# Designing a minibinder against an Immunity 22 family protein

Target, an Immunity 22 family protein from Bacillota: MEKEGVVSLWLGNMESEDFLEDYFSIKYTDDGDSIPSPFIKDFHICMYDIDEDFIEKEFYLKRSDNLEALLTGCSYEEVVIPQMKRFASNTLEMKYNTIIMIYNYEYSGEITNKNENLYEMKYIGAVSYK

Starting minibinder: MIEIEEDGMRLRVTKIRVRRDEEGNINARVTALVEAEDDDGRMVKFRATIYYFVTPSGRRYVKIRSPVPLKEQIRRDLLRLAEAAVEAYLAAQ

Computed backbone of the complex, before any changes:
């Protein structure tokens, strides 16, 4: 659901930064119809509810279980980091090398985890950034 | 460090990635930290990503992604910042 002032967070593990870029790639059929990105397909997201301009994503060479370390440098970090730490523990149950944040969007889908051979993703939650 | 600072605004490059594809196009992604006033006059700190693409013939395409609408002056300054960062990166190769 589009929701101004809210940011939704996913954490994951991916092989490379190039894999992360491909994870968000939109392809087209011969008829010109868009094929949703793997991310959109994995989490059953309605593309009309998000704005691609509001997607922030980052890949780290080293995995970390420290939430603040993973989120450092994100937009509105002085609000987002404390809010996410209160919502989830600063010490995560596993280490991640990938973050995905969608601003002005509240994810309410049923799918919270994706585990595949080459990557994994977990929906963490949504907080206010304003 | 490449940076622009003006009244009520500060832009700083935090990350740059430049690749040349098989067709000879330059593909660059510049991440910048923006400190500026929002529409309510409140100082905010957010991240903007500038996608900068140059064909072998020299045609340039730019897309800026940001979690908030950008005032035109901030947009122009982000373009200048990205061009300077890519130029500096390429000169260092």
């Amino acid at each position: 659901m589009e929701k101004e002032g809210v940011v939704s967070l996913w954490l994951g593990n991916m092989e490379s930064e190039d894999f992360l870029e491909d994870y968000f790639s939109i392809k087209y059929t011969d008829d010109g119809d868009s094929i949703p990105s793997p991310f959109i397909k994995d989490f059953h997201i309605c593309m009309y509810d998000i704005d691609e301009d509001f997607i922030e994503k980052e890949f780290y060479l080293k995995r970390s279980d420290n939430l603040e370390a993973l989120l450092t440098g994100c937009s509105y970090e002085e609000v987002v980091i404390p809010q996410m730490k209160r919502f989830a523990s600063n010490t995560l149950e596993m280490k991640y090398n990938t973050i995905i944040m969608i601003y002005n969007y509240e994810y309410s889908g049923e799918i919270t985890n994706k585990n595949e051979n080459l990557y994994e993703m977990k929906y963490i939650g949504a907080v206010s950034y304003k | 460090m490449i940076e622009i600072e003006e009244d009520g605004m500060r832009l700083r490059v935090t990350k740059i990635r430049v690749r040349r594809d098989e067709e000879g196009n330059i593909n660059a992604r510049v991440t910048a930290l923006v400190e500026a006033e929002d529409d309510d006059g409140r100082m905010v700190k957010f991240r903007a990503t500038i996608y900068y693409f140059v064909t072998p013939s020299g045609r340039r395409y730019v897309k800026i992604r940001s979690p908030v609408p950008l005032k035109e002056q901030i947009r122009r300054d982000l373009l200048r910042l990205a061009e300077a960062a890519v130029e500096a990166y390429l000169a260092a190769q």

All structures and binding outcomes here come from computer prediction, not measurement.

## The binder's strands and the target's acidic surface

What happens when the starting binder takes Arg29Ile, Lys45Glu, Phe46Tyr and Val68Lys together? Arg29 forms salt bridges with target Glu17 and Glu21, and Lys45 with target Glu77. Lys45 also shares a backbone hydrogen bond with target Tyr76, which Phe46 and Val68 touch.

Predicted affinity decreases, and the binder cannot be placed reliably. Losing positive charges that face acids may contribute, but no change is tested alone.

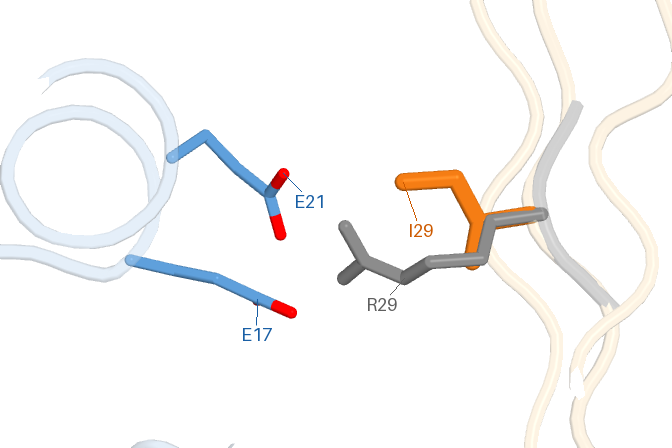
Arg29Ile, overlaid on the earlier pose near target Glu17 and Glu21, with the old side chain gray, the new one orange and target residues blue. The close-ups each come from a single predicted structure, whose polar contacts are dashed; the text follows the consensus of the predictions, so the two can differ.

How does the binder fare with Val44Thr, Arg47Tyr, Arg65Ser and Ser66Gln? Val44 rests on target Tyr76, while Arg47 pairs with target Glu58 and bonds to the backbone of Lys57. Arg65 pairs with target Glu52 and Asp53, and Ser66 bonds to Asp53 backbone to backbone.

This design decreases predicted affinity and has no trustworthy pose. Losing Arg47's network is one plausible cause among several.

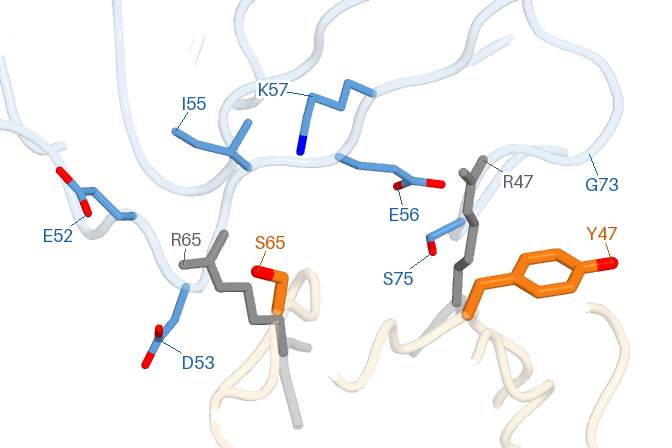
Arg47Tyr and Arg65Ser, with target residues including Glu52, Asp53, Glu56 and Lys57.

What about Val44Leu alone, at the strand position lying against target Tyr76?

Predicted affinity falls below that of the starting design, still the running best. With the pose uncertain, one can only suppose that the longer leucine fits less well than valine.

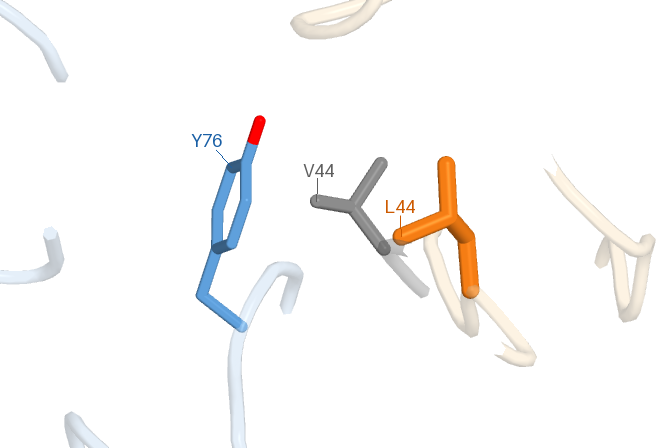
Val44Leu beside target Tyr76.

Binder Lys15, on the second strand, makes salt bridges with target Glu17 and Glu58. What does Lys15Phe do?

It decreases predicted affinity, and no dependable pose emerges. An uncharged ring probably makes a poor partner for these carboxylates.

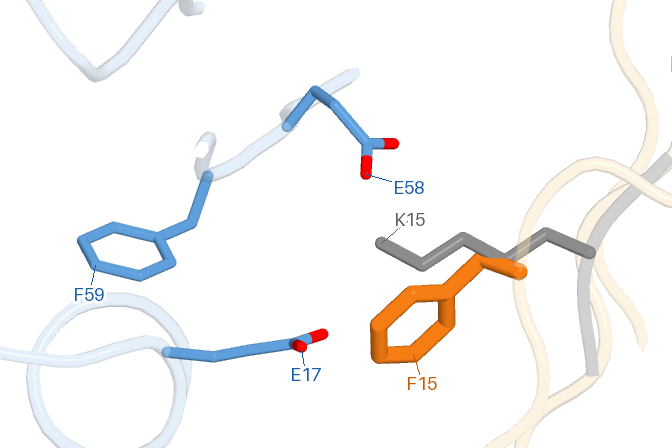
Lys15Phe with target Glu17, Glu58 and Phe59.

## The target's loop at Glu52 and Asp53

Binder Arg65, on the fifth strand, pairs with target Glu52 and Asp53 and lies near target Lys57. What follows from Arg65Gln?

Predicted affinity increases, making this the running best. Glutamine hydrogen-bonds to Lys57 and the backbone of Glu52, and still touches Asp53. Elsewhere, binder Arg47 gains a salt bridge to target Glu56, binder Tyr51 bonds to target Glu21, and binder Lys63 loses its bridge to Asp53. Relief of repulsion from Lys57 may outweigh the lost charge pairs.

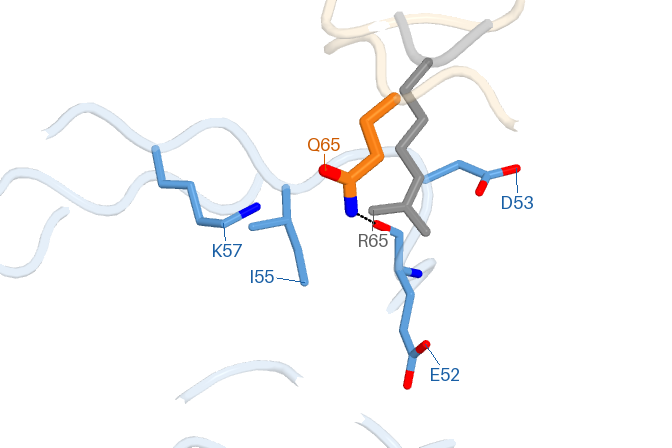
Arg65Gln with target Glu52, Asp53, Ile55 and Lys57.

With Gln65 in place, binder Lys63 only grazes target Glu52 and Asp53. Does Lys63Ser matter?

Yes, predicted affinity decreases. Serine makes no lasting contact, which suggests that a side chain long enough to reach this loop is useful.

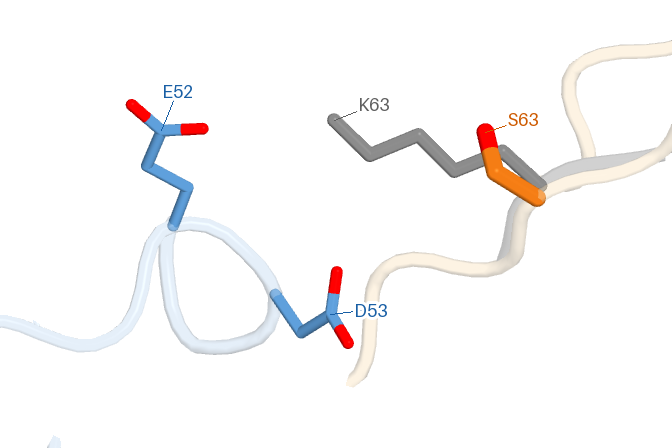
Lys63Ser near target Glu52 and Asp53.

## Contacts across the binder's sheet

What is the effect of Lys15Arg, where the binder's lysine bridges target Glu17 and Glu58?

The design shows a decrease in predicted affinity. Arginine keeps the same bridges, and binder Phe46 gains contact with target Tyr76, so the contacts do not explain the loss.

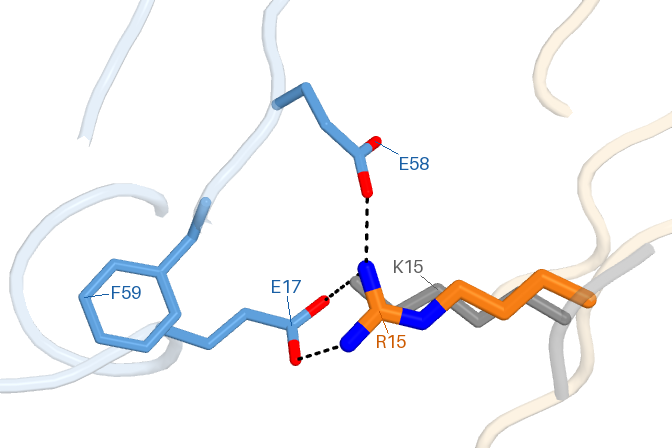
Lys15Arg with target Glu17, Glu58 and Phe59.

Binder Gln65 bonds to target Glu52 and Lys57, and loop residue Val68 leans on target Tyr76. How do Gln65Ile and Val68Glu perform together?

Predicted affinity decreases sharply, with no reliable placement of the binder. Isoleucine has no side-chain hydrogen bonds to offer, and glutamate brings negative charge toward an acidic target. Either could be responsible.

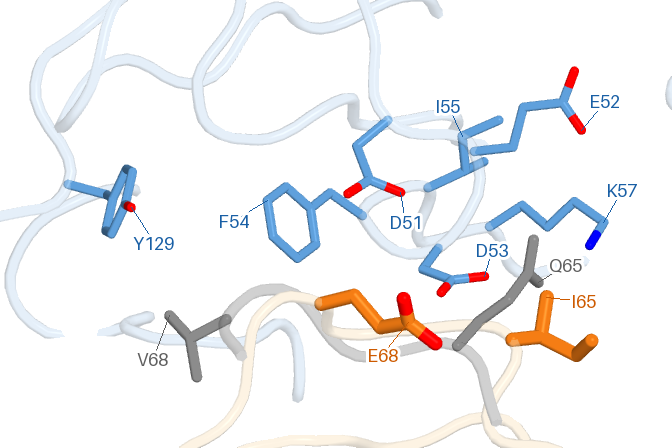
Gln65Ile and Val68Glu, overlaid on the earlier pose, with target residues including Glu52, Asp53, Phe54 and Lys57.

In the running best, binder Phe46 sits against target Ser75. What comes of Phe46Glu?

Predicted affinity decreases. The glutamate touches and hydrogen-bonds to target Tyr76, but binder Val68 loses that tyrosine, and the links from binder Arg47 to Glu56 and Gln65 to Lys57 disappear. The added negative charge may be unsettling nearby contacts.

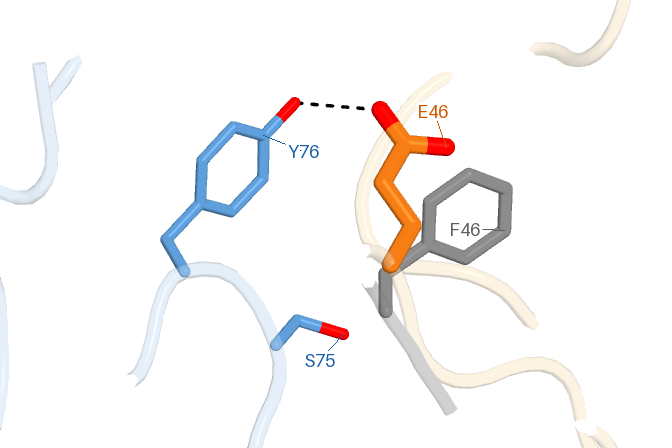
Phe46Glu beside target Ser75 and Tyr76.

## The binder's fifth strand and its loops

Binder Tyr61 has no regular target contact, and Lys63 just brushes target Glu52 and Asp53. What do Tyr61Phe and Lys63Tyr do?

Together they increase predicted affinity and are carried forward. Tyr63 lies against Asp53 and hydrogen-bonds to it, while Phe61 stays out of contact. Binder Arg19 gains a salt bridge to target Asp18, and Gln65 loses its bond to Lys57. The tyrosine's reach may help, though neither change is isolated.

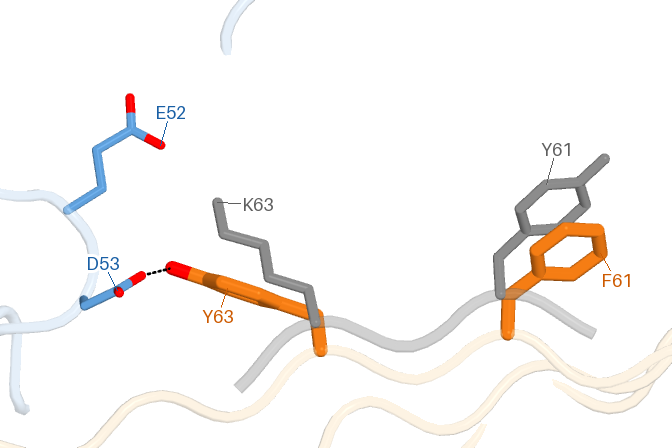
Lys63Tyr and Tyr61Phe, with target Glu52 and Asp53.

Pro67, in the binder loop after that strand, touches target Ser75, Tyr76 and Tyr103. How does Pro67Val compare?

An increase in predicted affinity makes it the running best. Valine keeps Tyr103 and trades the others for target Phe54, while binder Arg47 loses its bridge to Glu56. A branched hydrophobic side chain probably suits this aromatic patch.

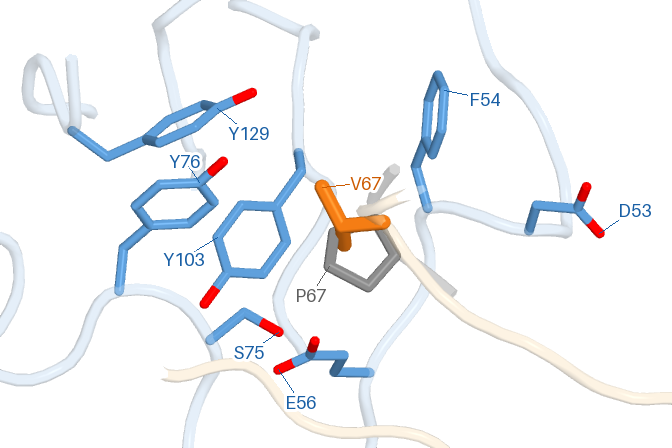
Pro67Val among target residues including Phe54, Ser75, Tyr76 and Tyr103.

And Asp39Glu, at a binder loop position with no persistent target contact?

Predicted affinity is essentially unchanged, so the running best stands. Glutamate also stays clear of the target, and the loss of binder Arg19's bridge to Asp18 has no evident cost.

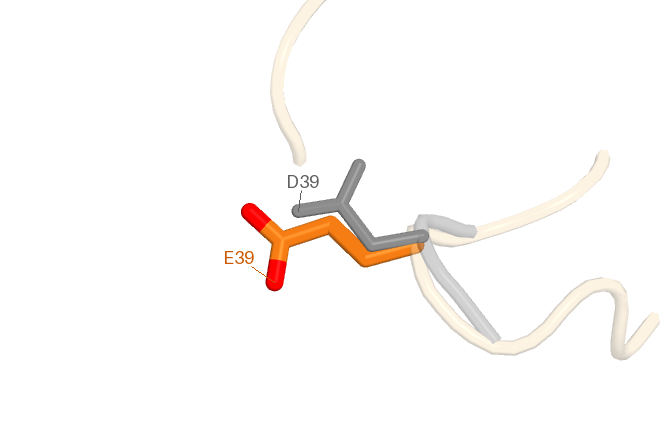
Asp39Glu, with no target residue close enough to draw.

## The target's stretch from Gly73 to Glu78

Binder Leu33, on the third strand, contacts target Gly73. What does Leu33Tyr bring?

Predicted affinity holds about level, and the change is not kept. Tyrosine retains Gly73 and hydrogen-bonds to target Glu77, but that bond may do little more than replace one to water.

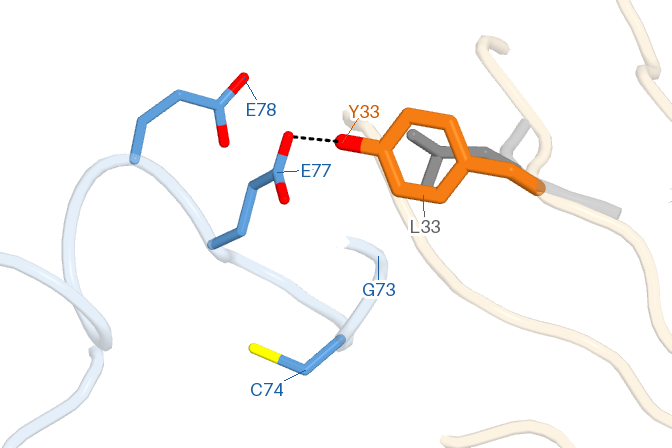
Leu33Tyr with target Gly73, Cys74, Glu77 and Glu78.

Binder Arg19 pairs with target Asp18, and Phe46 meets target Ser75. What happens with Arg19Asn and Phe46Ser?

The pair leaves predicted affinity about the same and is set aside. Asn19 hardly reaches Asp18, Ser46 hydrogen-bonds to Ser75, and binder Asp38 gains a bond to target Tyr76. Neither old side chain seems essential, although gains and losses could be cancelling.

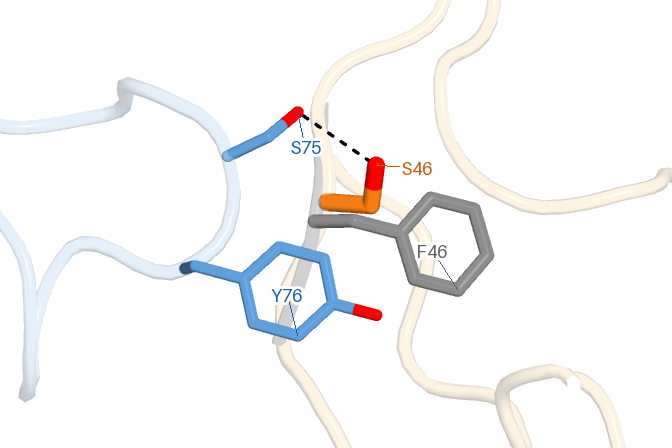
Phe46Ser beside target Ser75 and Tyr76.

Binder Lys45 now bridges target Glu77 and Glu78 and bonds through its backbone to Tyr76. What is the result of Lys45Pro?

Little changes in predicted affinity, and lysine stays. Proline loses the salt bridges but preserves the backbone bond, and binder Asp38 again engages Tyr76. The backbone may matter more here than the charge.

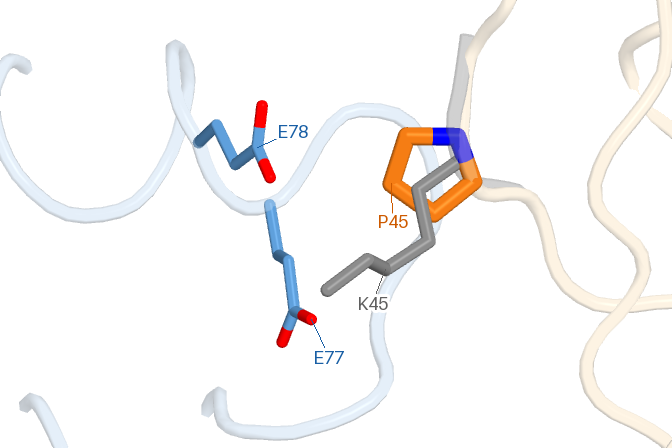
Lys45Pro near target Glu77 and Glu78.

How does the binder respond to Glu23Asp, Leu33Gln, Phe53Ile and Asp77Asn? Of the residues replaced, only Leu33 steadily touches the target, at Gly73.

Predicted affinity increases, and all four changes enter the running best. Gln33 hydrogen-bonds to the backbone of Gly73, and Asp23 forms a salt bridge with target Lys27. Binder Ile53 and Asn77 remain out of contact. Binder Arg19 gains a bridge to target Asp22, while Tyr63 loses its bond to Asp53. The new polar contacts may help, but credit cannot be assigned to one change.

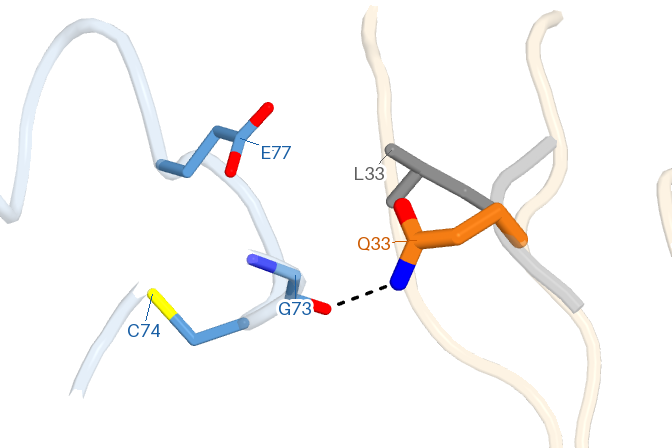
Leu33Gln with target Gly73, Cys74 and Glu77.

## The target's acidic helix and aromatic patch

Binder Arg17 pairs with target Glu17 and Asp18, and binder Ser66 shares a backbone bond with target Asp53. What do Arg17Glu and Ser66Gln produce?

They decrease predicted affinity. Gln66 keeps the backbone bond, but the binder's new glutamate sits beside the target's Glu17, and the bridges from binder Arg19 and Asp23 vanish. Repulsion is the likelier cause, though the changes are not separated.

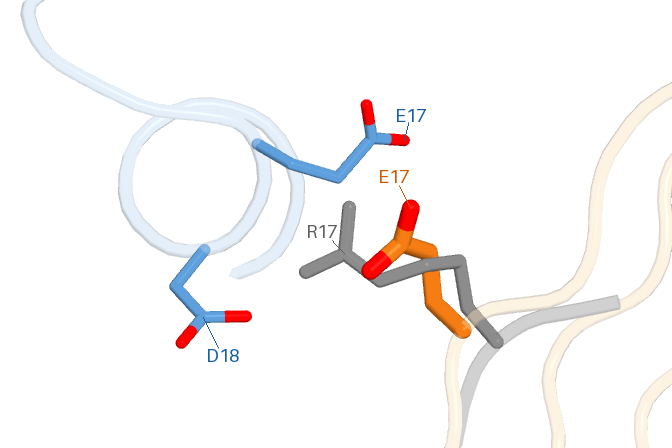
Arg17Glu with target Glu17 and Asp18.

Binder Val67 lies against target Phe54 and Tyr103. What does Val67Pro do in this background?

Predicted affinity decreases. Proline returns to Ser75, Tyr76 and Tyr103 and gives up Phe54. Binder Arg47 regains Glu56, but the bridges from Arg19 and Asp23 are lost. This reversal supports the inference that valine fits the aromatic patch better.

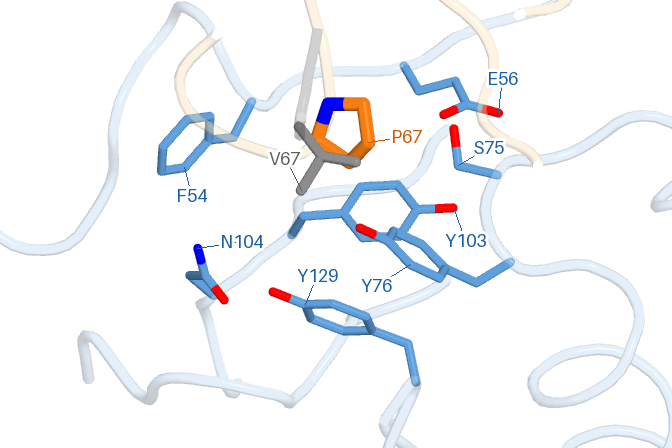
Val67Pro among target residues including Phe54, Ser75, Tyr76 and Tyr103.

## What this target wants from a binder

The best design overall carries Glu23Asp, Leu33Gln, Phe53Ile, Tyr61Phe, Lys63Tyr, Arg65Gln, Pro67Val and Asp77Asn. Its predicted affinity is far above the starting design's, and its interface is modelled with confidence.

Final sequence: MIEIEEDGMRLRVTKIRVRRDEDGNINARVTAQVEAEDDDGRMVKFRATIYYIVTPSGRRFVYIQSVVPLKEQIRRNLLRLAEAAVEAYLAAQ

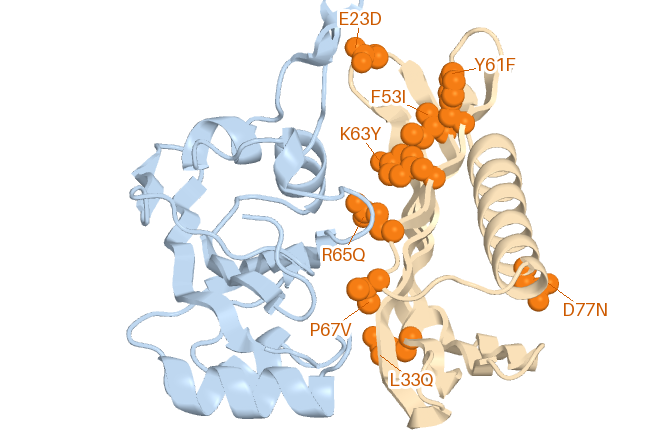
The final complex, with the target pale blue, the binder pale orange and side chains that differ from the start as orange spheres.

The predictions favor positive binder residues facing the target's acids: lysine specifically at 15, and arginines at 17, 29 and 47, though those arginines are only changed in combinations. Near target Lys57 they favor neutral, polar Gln65, and beside target Lys27 the best design places acidic Glu22 and Asp23.

They also favor compact hydrophobic side chains against the target's aromatics, with Val44 and Val68 on Tyr76 and Val67 on Phe54 and Tyr103. Backbone bonds from binder positions 45 and 66 persist in the best design. Gln33 and Tyr63 belong to favorable combinations, while positions 19, 39 and 45 appear more tolerant.

The predictions argue against acids at binder positions 17 and 46, phenylalanine or arginine at 15, leucine at 44, serine at 63, proline at 67, and Ile65 combined with Glu68.